Q: The target is a phosphoesterase from Eubacteriales: MIRALILSDIHGEENNLRWLLEEVWKQVGPIDAYICLGDGVRDFDRAEAFIRERDPHATMYAVRGNCDFTANHPDRLVIHLGGLKIYMTHGHIHRVKSGLDYLYGAARAEGVDIALYGHTHRANVEYTQPWMINPGAAQDDCCAMLEIENSKPHVKMISLGFK

The starting nanobody, numbered sequentially rather than by an antibody scheme, is: AVQLQASGGGFVQPGGSLRLSCAASGFTPLIERMGWFRQAPGKEREFVSAIEVIVGNTYYADSVKGRFTISRDNSKNTVYLQMNSLRAEDTATYYCAAADALTPEYDEEEVYDYWGQGTQVTVSS

Computed backbone of the complex, before any changes:
Amino acid sequence: MIRALILSDIHGEENNLRWLLEEVWKQVGPIDAYICLGDGVRDFDRAEAFIRERDPHATMYAVRGNCDFTANHPDRLVIHLGGLKIYMTHGHIHRVKSGLDYLYGAARAEGVDIALYGHTHRANVEYTQPWMINPGAAQDDCCAMLEIENSKPHVKMISLGFK
Amino acid sequence: AVQLQASGGGFVQPGGSLRLSCAASGFTPLIERMGWFRQAPGKEREFVSAIEVIVGNTYYADSVKGRFTISRDNSKNTVYLQMNSLRAEDTATYYCAAADALTPEYDEEEVYDYWGQGTQVTVSS
Repeated sequence: MIRALILSDIHGEENNLRWLLEEVWKQVGPIDAYICLGDGVRDFDRAEAFIRERDPHATMYAVRGNCDFTANHPDRLVIHLGGLKIYMTHGHIHRVKSGLDYLYGAARAEGVDIALYGHTHRANVEYTQPWMINPGAAQDDCCAMLEIENSKPHVKMISLGFK
Repeated sequence: AVQLQASGGGFVQPGGSLRLSCAASGFTPLIERMGWFRQAPGKEREFVSAIEVIVGNTYYADSVKGRFTISRDNSKNTVYLQMNSLRAEDTATYYCAAADALTPEYDEEEVYDYWGQGTQVTVSS
């Protein structure tokens, strides 16, 4: 089993990010990858030591969003987890607030199995080809867990409500 | 452990309506999808409807589209099946089910981890 935690749109809420991580850790075993989809990559990077106390061998992946003005992270990334090819973007470069057509086009061109996006602050799962997953906004206590077993993905959407 | 309690079944004439409820208790934050299956005497259990309790996506068997509506309450711990324009072939025991993960196989029994005892729906003149 490969387990990846997907976060987006932290928007400077470092204390909230710490709380969200602690609540997720109560529910699951070891997490192999931590993924940040932008608008808070600085907060995500600053959480690395805290994350490594719990999951010392986890891989951290991040892309920048439209609000990450000083970040050097890429605007997009293709990663491999559990035998699946995964496209990461914040989604602003694909205008995801106006629909998913541009994101579909970019993700299909990369030949990915799953596309991850943020920006809209709305959790979403679509089982198209590729799958489309938005974890919602971490500032709103939303994230997603992608679990891969025998090259088969499944998703757990997490919404912990207002603190 | 998650427990599911289905209710709202009964006797109804063809063309009538019933509303089923499925209340979840126990460790309900694990629930990602809730659904309804039904089994008529002598038949295999079949998919009726499902809802993704966080994102709100809904799914229906072709035989019930346009007549049945699945919905959830604000807490996501209870789902409802509004059954309109009932037919004799809708007569069955209706089972509530829940899954702790999302996959495309929303209509397959094996992806549902928790099952209720069922509630009887009888449509006859």

A: All structures and binding effects here come from computation, not measurement.

Q: The first trial is F27W/I54P in the binder. F27 in CDR1 has no steady target contact, while I54 in CDR2 rests on target M157. Is this likely to hurt binding?

A: Yes, it likely hurts badly, and no reliable bound structure emerges. Proline may distort CDR2, but either edit could be responsible.

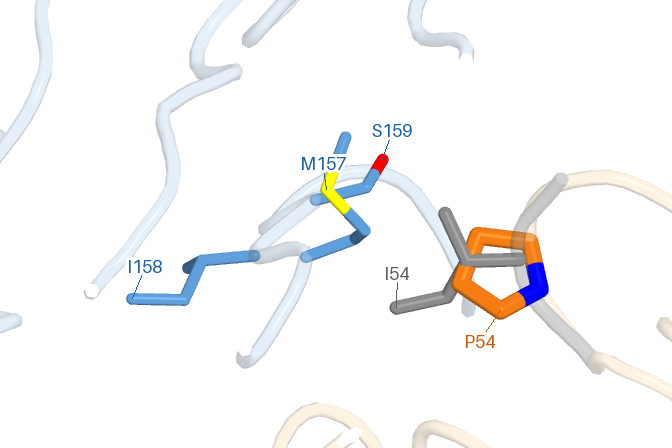
Binder edit I54P, with the old side chain gray, the new one orange, and target M157, I158 and S159 blue. Here and below, any dashes link polar atoms that lie close in one sampled model; the text follows the consensus of the predictions, so the two can differ.

Q: In CDR3, D100 grazes target K156, while L102 lies against target V155 and shares a backbone-to-backbone hydrogen bond with it. D100E/L102Q: gain, loss, or wash?

A: A large predicted loss, with no dependable pose. Polar glutamine may suit the valine poorly, though its effect isn't isolated.

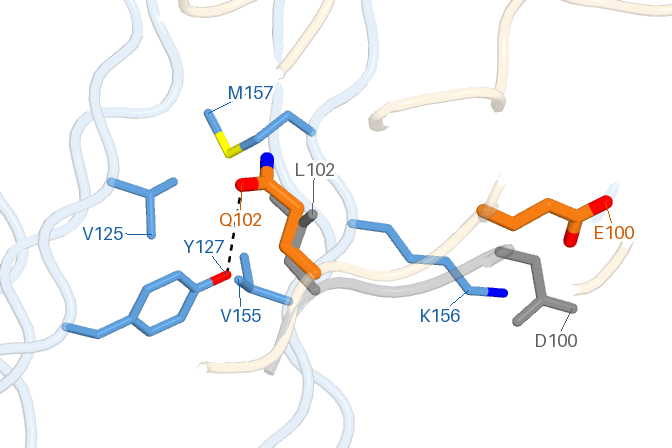
L102Q and D100E near target V155 and K156.

Q: F27N/I54W changes the noncontacting F27 and the isoleucine on target M157 again. What would you expect?

A: Probably much weaker binding. The binder's placement becomes uncertain. Tryptophan may be too bulky, or losing F27 may unsettle CDR1.

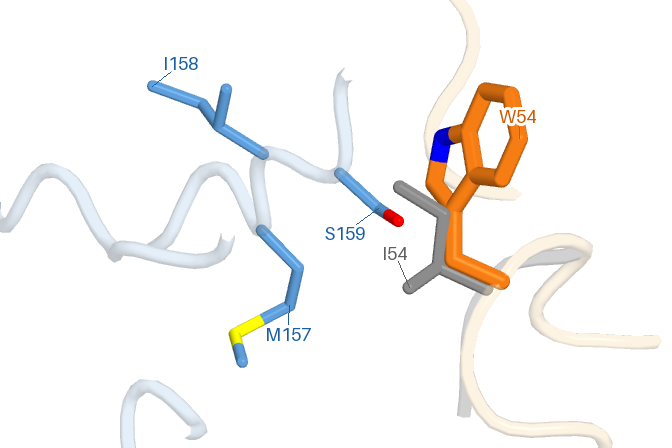
I54W, overlaid on the parent's pose, beside target M157, I158 and S159.

Q: Is D100Y alone, replacing the aspartate that brushes target K156, worse than the parent sequence?

A: Yes, it is predicted to be far worse, without a convincing complex. So faint a contact doesn't explain that; perhaps the large ring disturbs CDR3's shape.

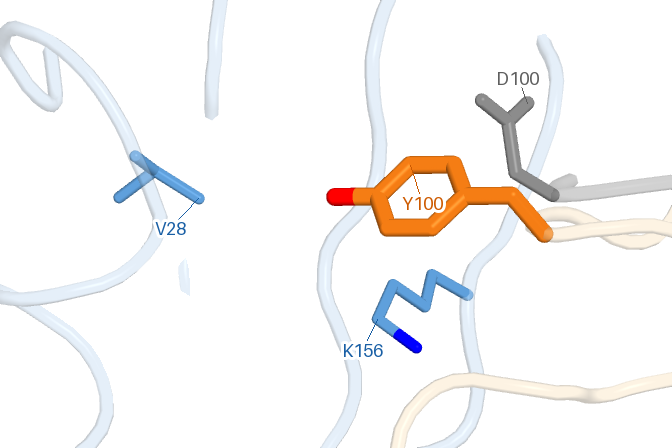
D100Y with target V28 and K156.

Q: Is D100L/L102Y, at the positions beside target K156 and V155, likely to hurt?

A: Yes, probably severely. No trustworthy pose results. Tyrosine might crowd the target strand, although D100L could also contribute.

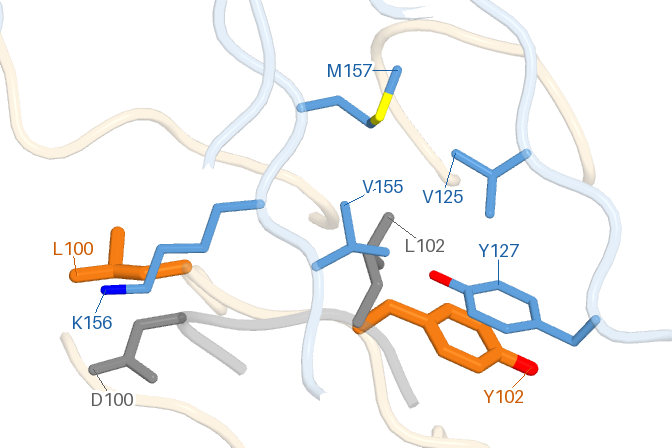
L102Y and D100L near target Y127, V155 and K156.

Q: I54 touches target M157, and T103 in CDR3 touches target H154. Is I54M/T103I a gain, loss, or wash?

A: A heavy computed loss, leaving the docking unresolved. Both edits change side-chain shape and may spoil a close fit.

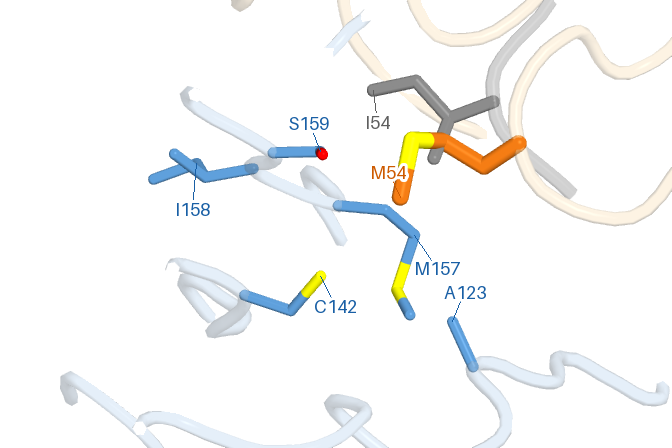
I54M among target A123, M157 and I158.

Q: What should L102M alone do, replacing the leucine against target V155?

A: Probably weaken binding greatly, with no clear bound arrangement. Methionine is also hydrophobic and has the same backbone, which suggests that leucine's branched shape matters.

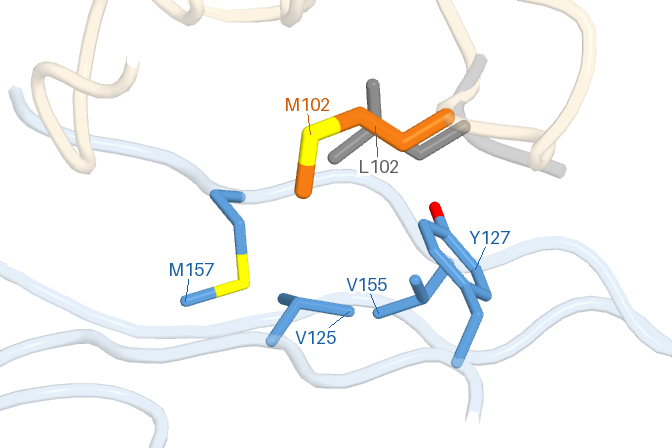
L102M with target V125, Y127, V155 and M157.

Q: E32 in CDR1 contacts target K156 and M157 and hydrogen-bonds to the latter's backbone. N57 in CDR2 bonds to the backbone of target V125. Is E32H/N57Y worse than the parent sequence?

A: Yes, far worse in the prediction, which cannot place the binder reliably. The rings may be unable to reproduce those hydrogen bonds.

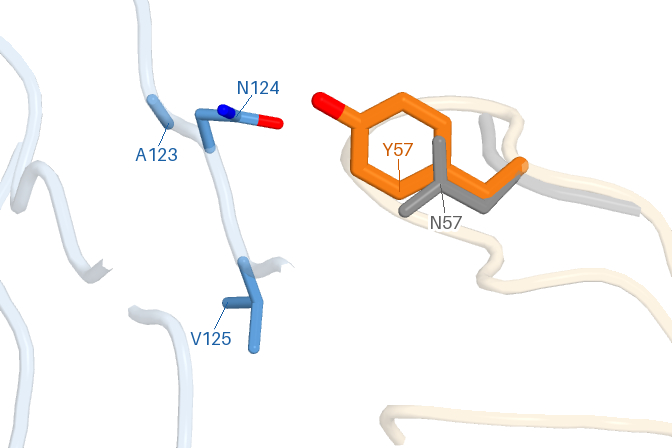
N57Y, overlaid on the parent's pose, beside target A123, N124 and V125.

Q: E52 in CDR2 hydrogen-bonds to target Y127, and D100 skims target K156. Would E52R/D100S hurt?

A: Yes, it likely hurts a great deal, and no settled pose appears. Arginine brings length and opposite charge to the Y127 site, a plausible cause that can't be separated from D100S.

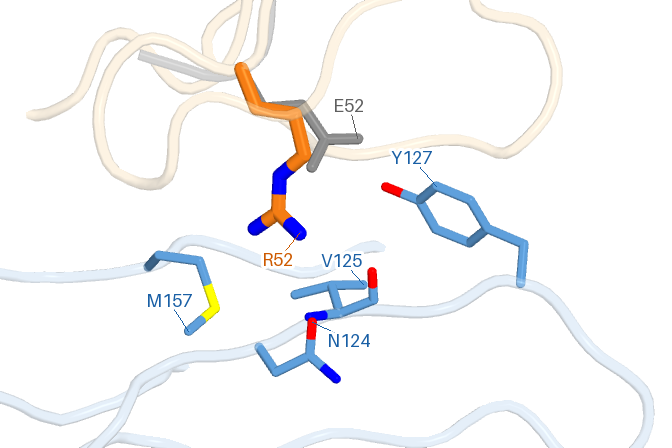
E52R, overlaid on the parent's pose, near target V125 and Y127.

Q: E32Q/Y59F changes the glutamate on target K156 and M157, plus a CDR2 tyrosine that just reaches target Y127. Gain, loss, or wash?

A: A predicted gain, and both edits enter the parent sequence. Q32 keeps both contacts and the bond to the M157 backbone, while F59 has no steady contact. A neutral amide may be easier to bury against backbone than a carboxylate, but the contacts don't show which edit helps.

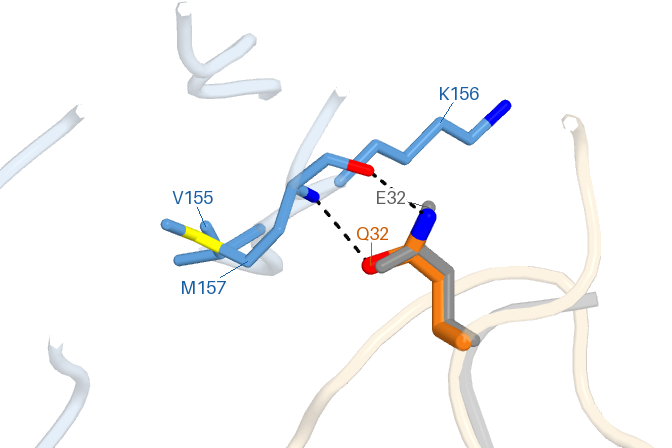
E32Q beside target V155, K156 and M157.

Q: R33 in CDR1 and E52 both hydrogen-bond to target Y127. What do you expect from R33E/E52D?

A: Probably far weaker binding, with no credible pose. Reversing one charge and shortening both side chains may leave the tyrosine without its partners.

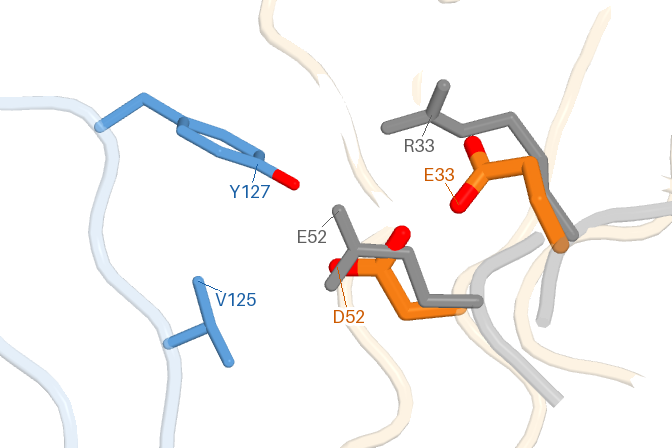
E52D and R33E near target V125 and Y127.

Q: V55 in CDR2 nestles against target A123, N124 and M157, and N57 bonds to target V125. Is V55F/N57L worse than the parent sequence?

A: Yes, it is modelled as much worse, and its position is uncertain. Phenylalanine may overfill the space, and leucine's side chain cannot hydrogen-bond.

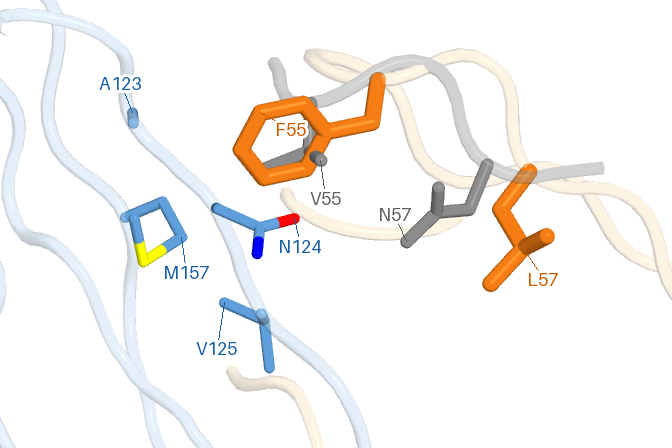
V55F and N57L with target A123, N124, V125 and M157.

Q: Is L102S, shrinking the residue on target V155, likely to hurt?

A: Yes, probably sharply. No well-defined complex is found. Serine could still form the backbone bond, so lost hydrophobic packing is the likelier cause.

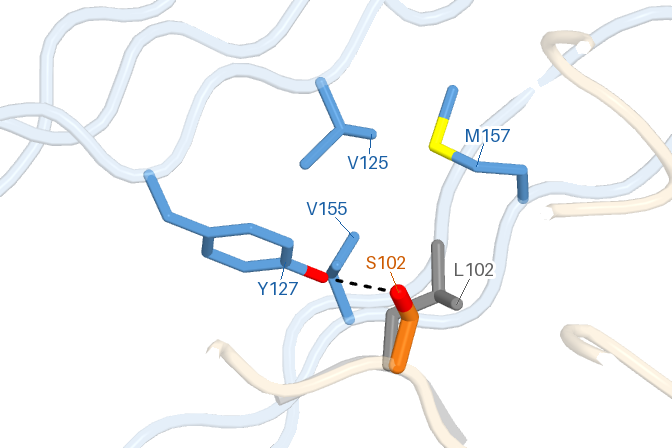
L102S near target V125, Y127 and V155.

Q: P29 in CDR1 has no stable target contact, and D100 only grazes target K156. P29F/D100T: gain, loss, or wash?

A: A computed gain, and both edits carry forward. F29 now lies against Q27 on a target helix, while T100 still grazes K156. The added contact may be the reason, though neither edit is tested alone. Evidently, position 100 can do without its charge here.

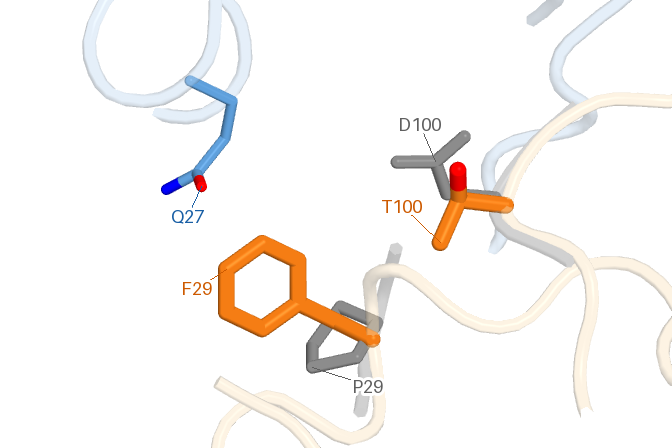
P29F and D100T with target Q27.

Q: What would T28V do, at a CDR1 position lacking steady target contact?

A: Probably nothing, so the parent sequence keeps T28. Valine makes no lasting contact either, which may be why it matters little.

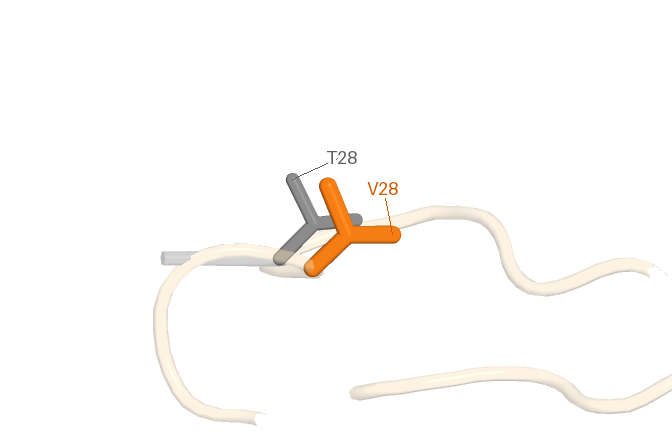
T28V, with no target residue close enough to draw.

Q: P104 in CDR3 sits against target Y127 and W131. Is P104D worse than the parent sequence?

A: No, it is predicted to be better, and it is kept. D104 touches the same two rings, and binder F59 now settles against Y127. Removing proline's constraint may let the interface adjust; the contacts show no specific role for the charge.

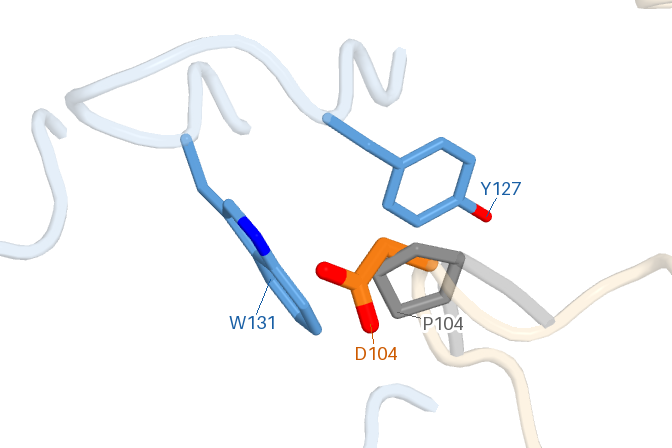
P104D beside target Y127 and W131.

Q: N57I/L102Y alters the residues bonded to the backbones of target V125 and V155. Is it likely to hurt?

A: Yes, it likely hurts greatly, giving no reliable pose, and it is dropped. Isoleucine lacks asparagine's amide, and tyrosine may not fit leucine's space.

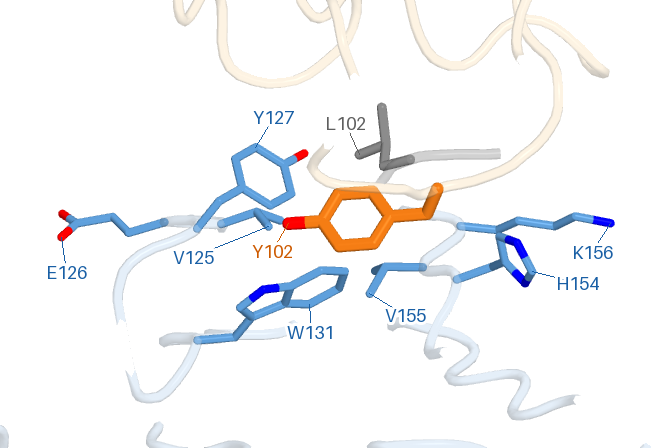
L102Y, overlaid on the parent's pose, near target Y127, W131 and V155.

Q: Which design is best overall?

A: The one carrying P29F/E32Q/Y59F/D100T/P104D, predicted to bind far better than the start, with a confidently modelled interface: AVQLQASGGGFVQPGGSLRLSCAASGFTFLIQRMGWFRQAPGKEREFVSAIEVIVGNTFYADSVKGRFTISRDNSKNTVYLQMNSLRAEDTATYYCAAATALTDEYDEEEVYDYWGQGTQVTVSS

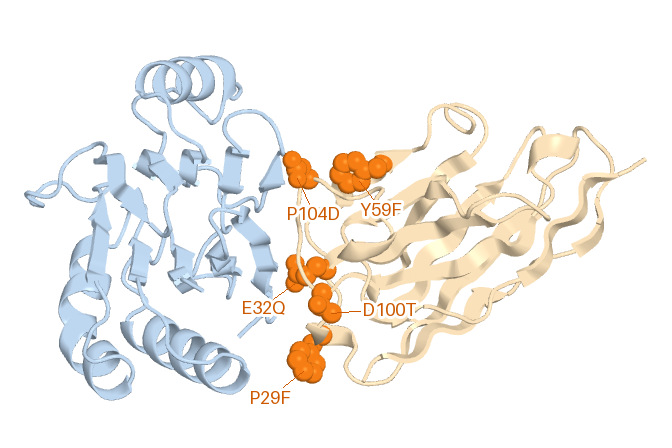
The final complex, with the target pale blue, the binder pale orange and side chains that differ from the start as orange spheres.

Q: What does this target want from a binder?

A: The predictions favor a close fit along the target strand from H154 to S159. Binder L102 pairs with its backbone, Q32 adds a hydrogen bond, and A101, T103, I54 and V55 supply compact packing. Nearby, they favor binder N57 bonding to target V125, with binder R33 and E52 as polar partners for target Y127. Aspartate is preferred to proline at binder position 104, and the phenylalanines at 29 and 59 add contacts with target Q27 and Y127.

The clearest things to avoid in the binder are methionine or serine at 102 and tyrosine at 100, each damaging alone. The predictions also favor leaving R33, E52, I54, V55 and N57 untouched, though that evidence comes only from paired edits.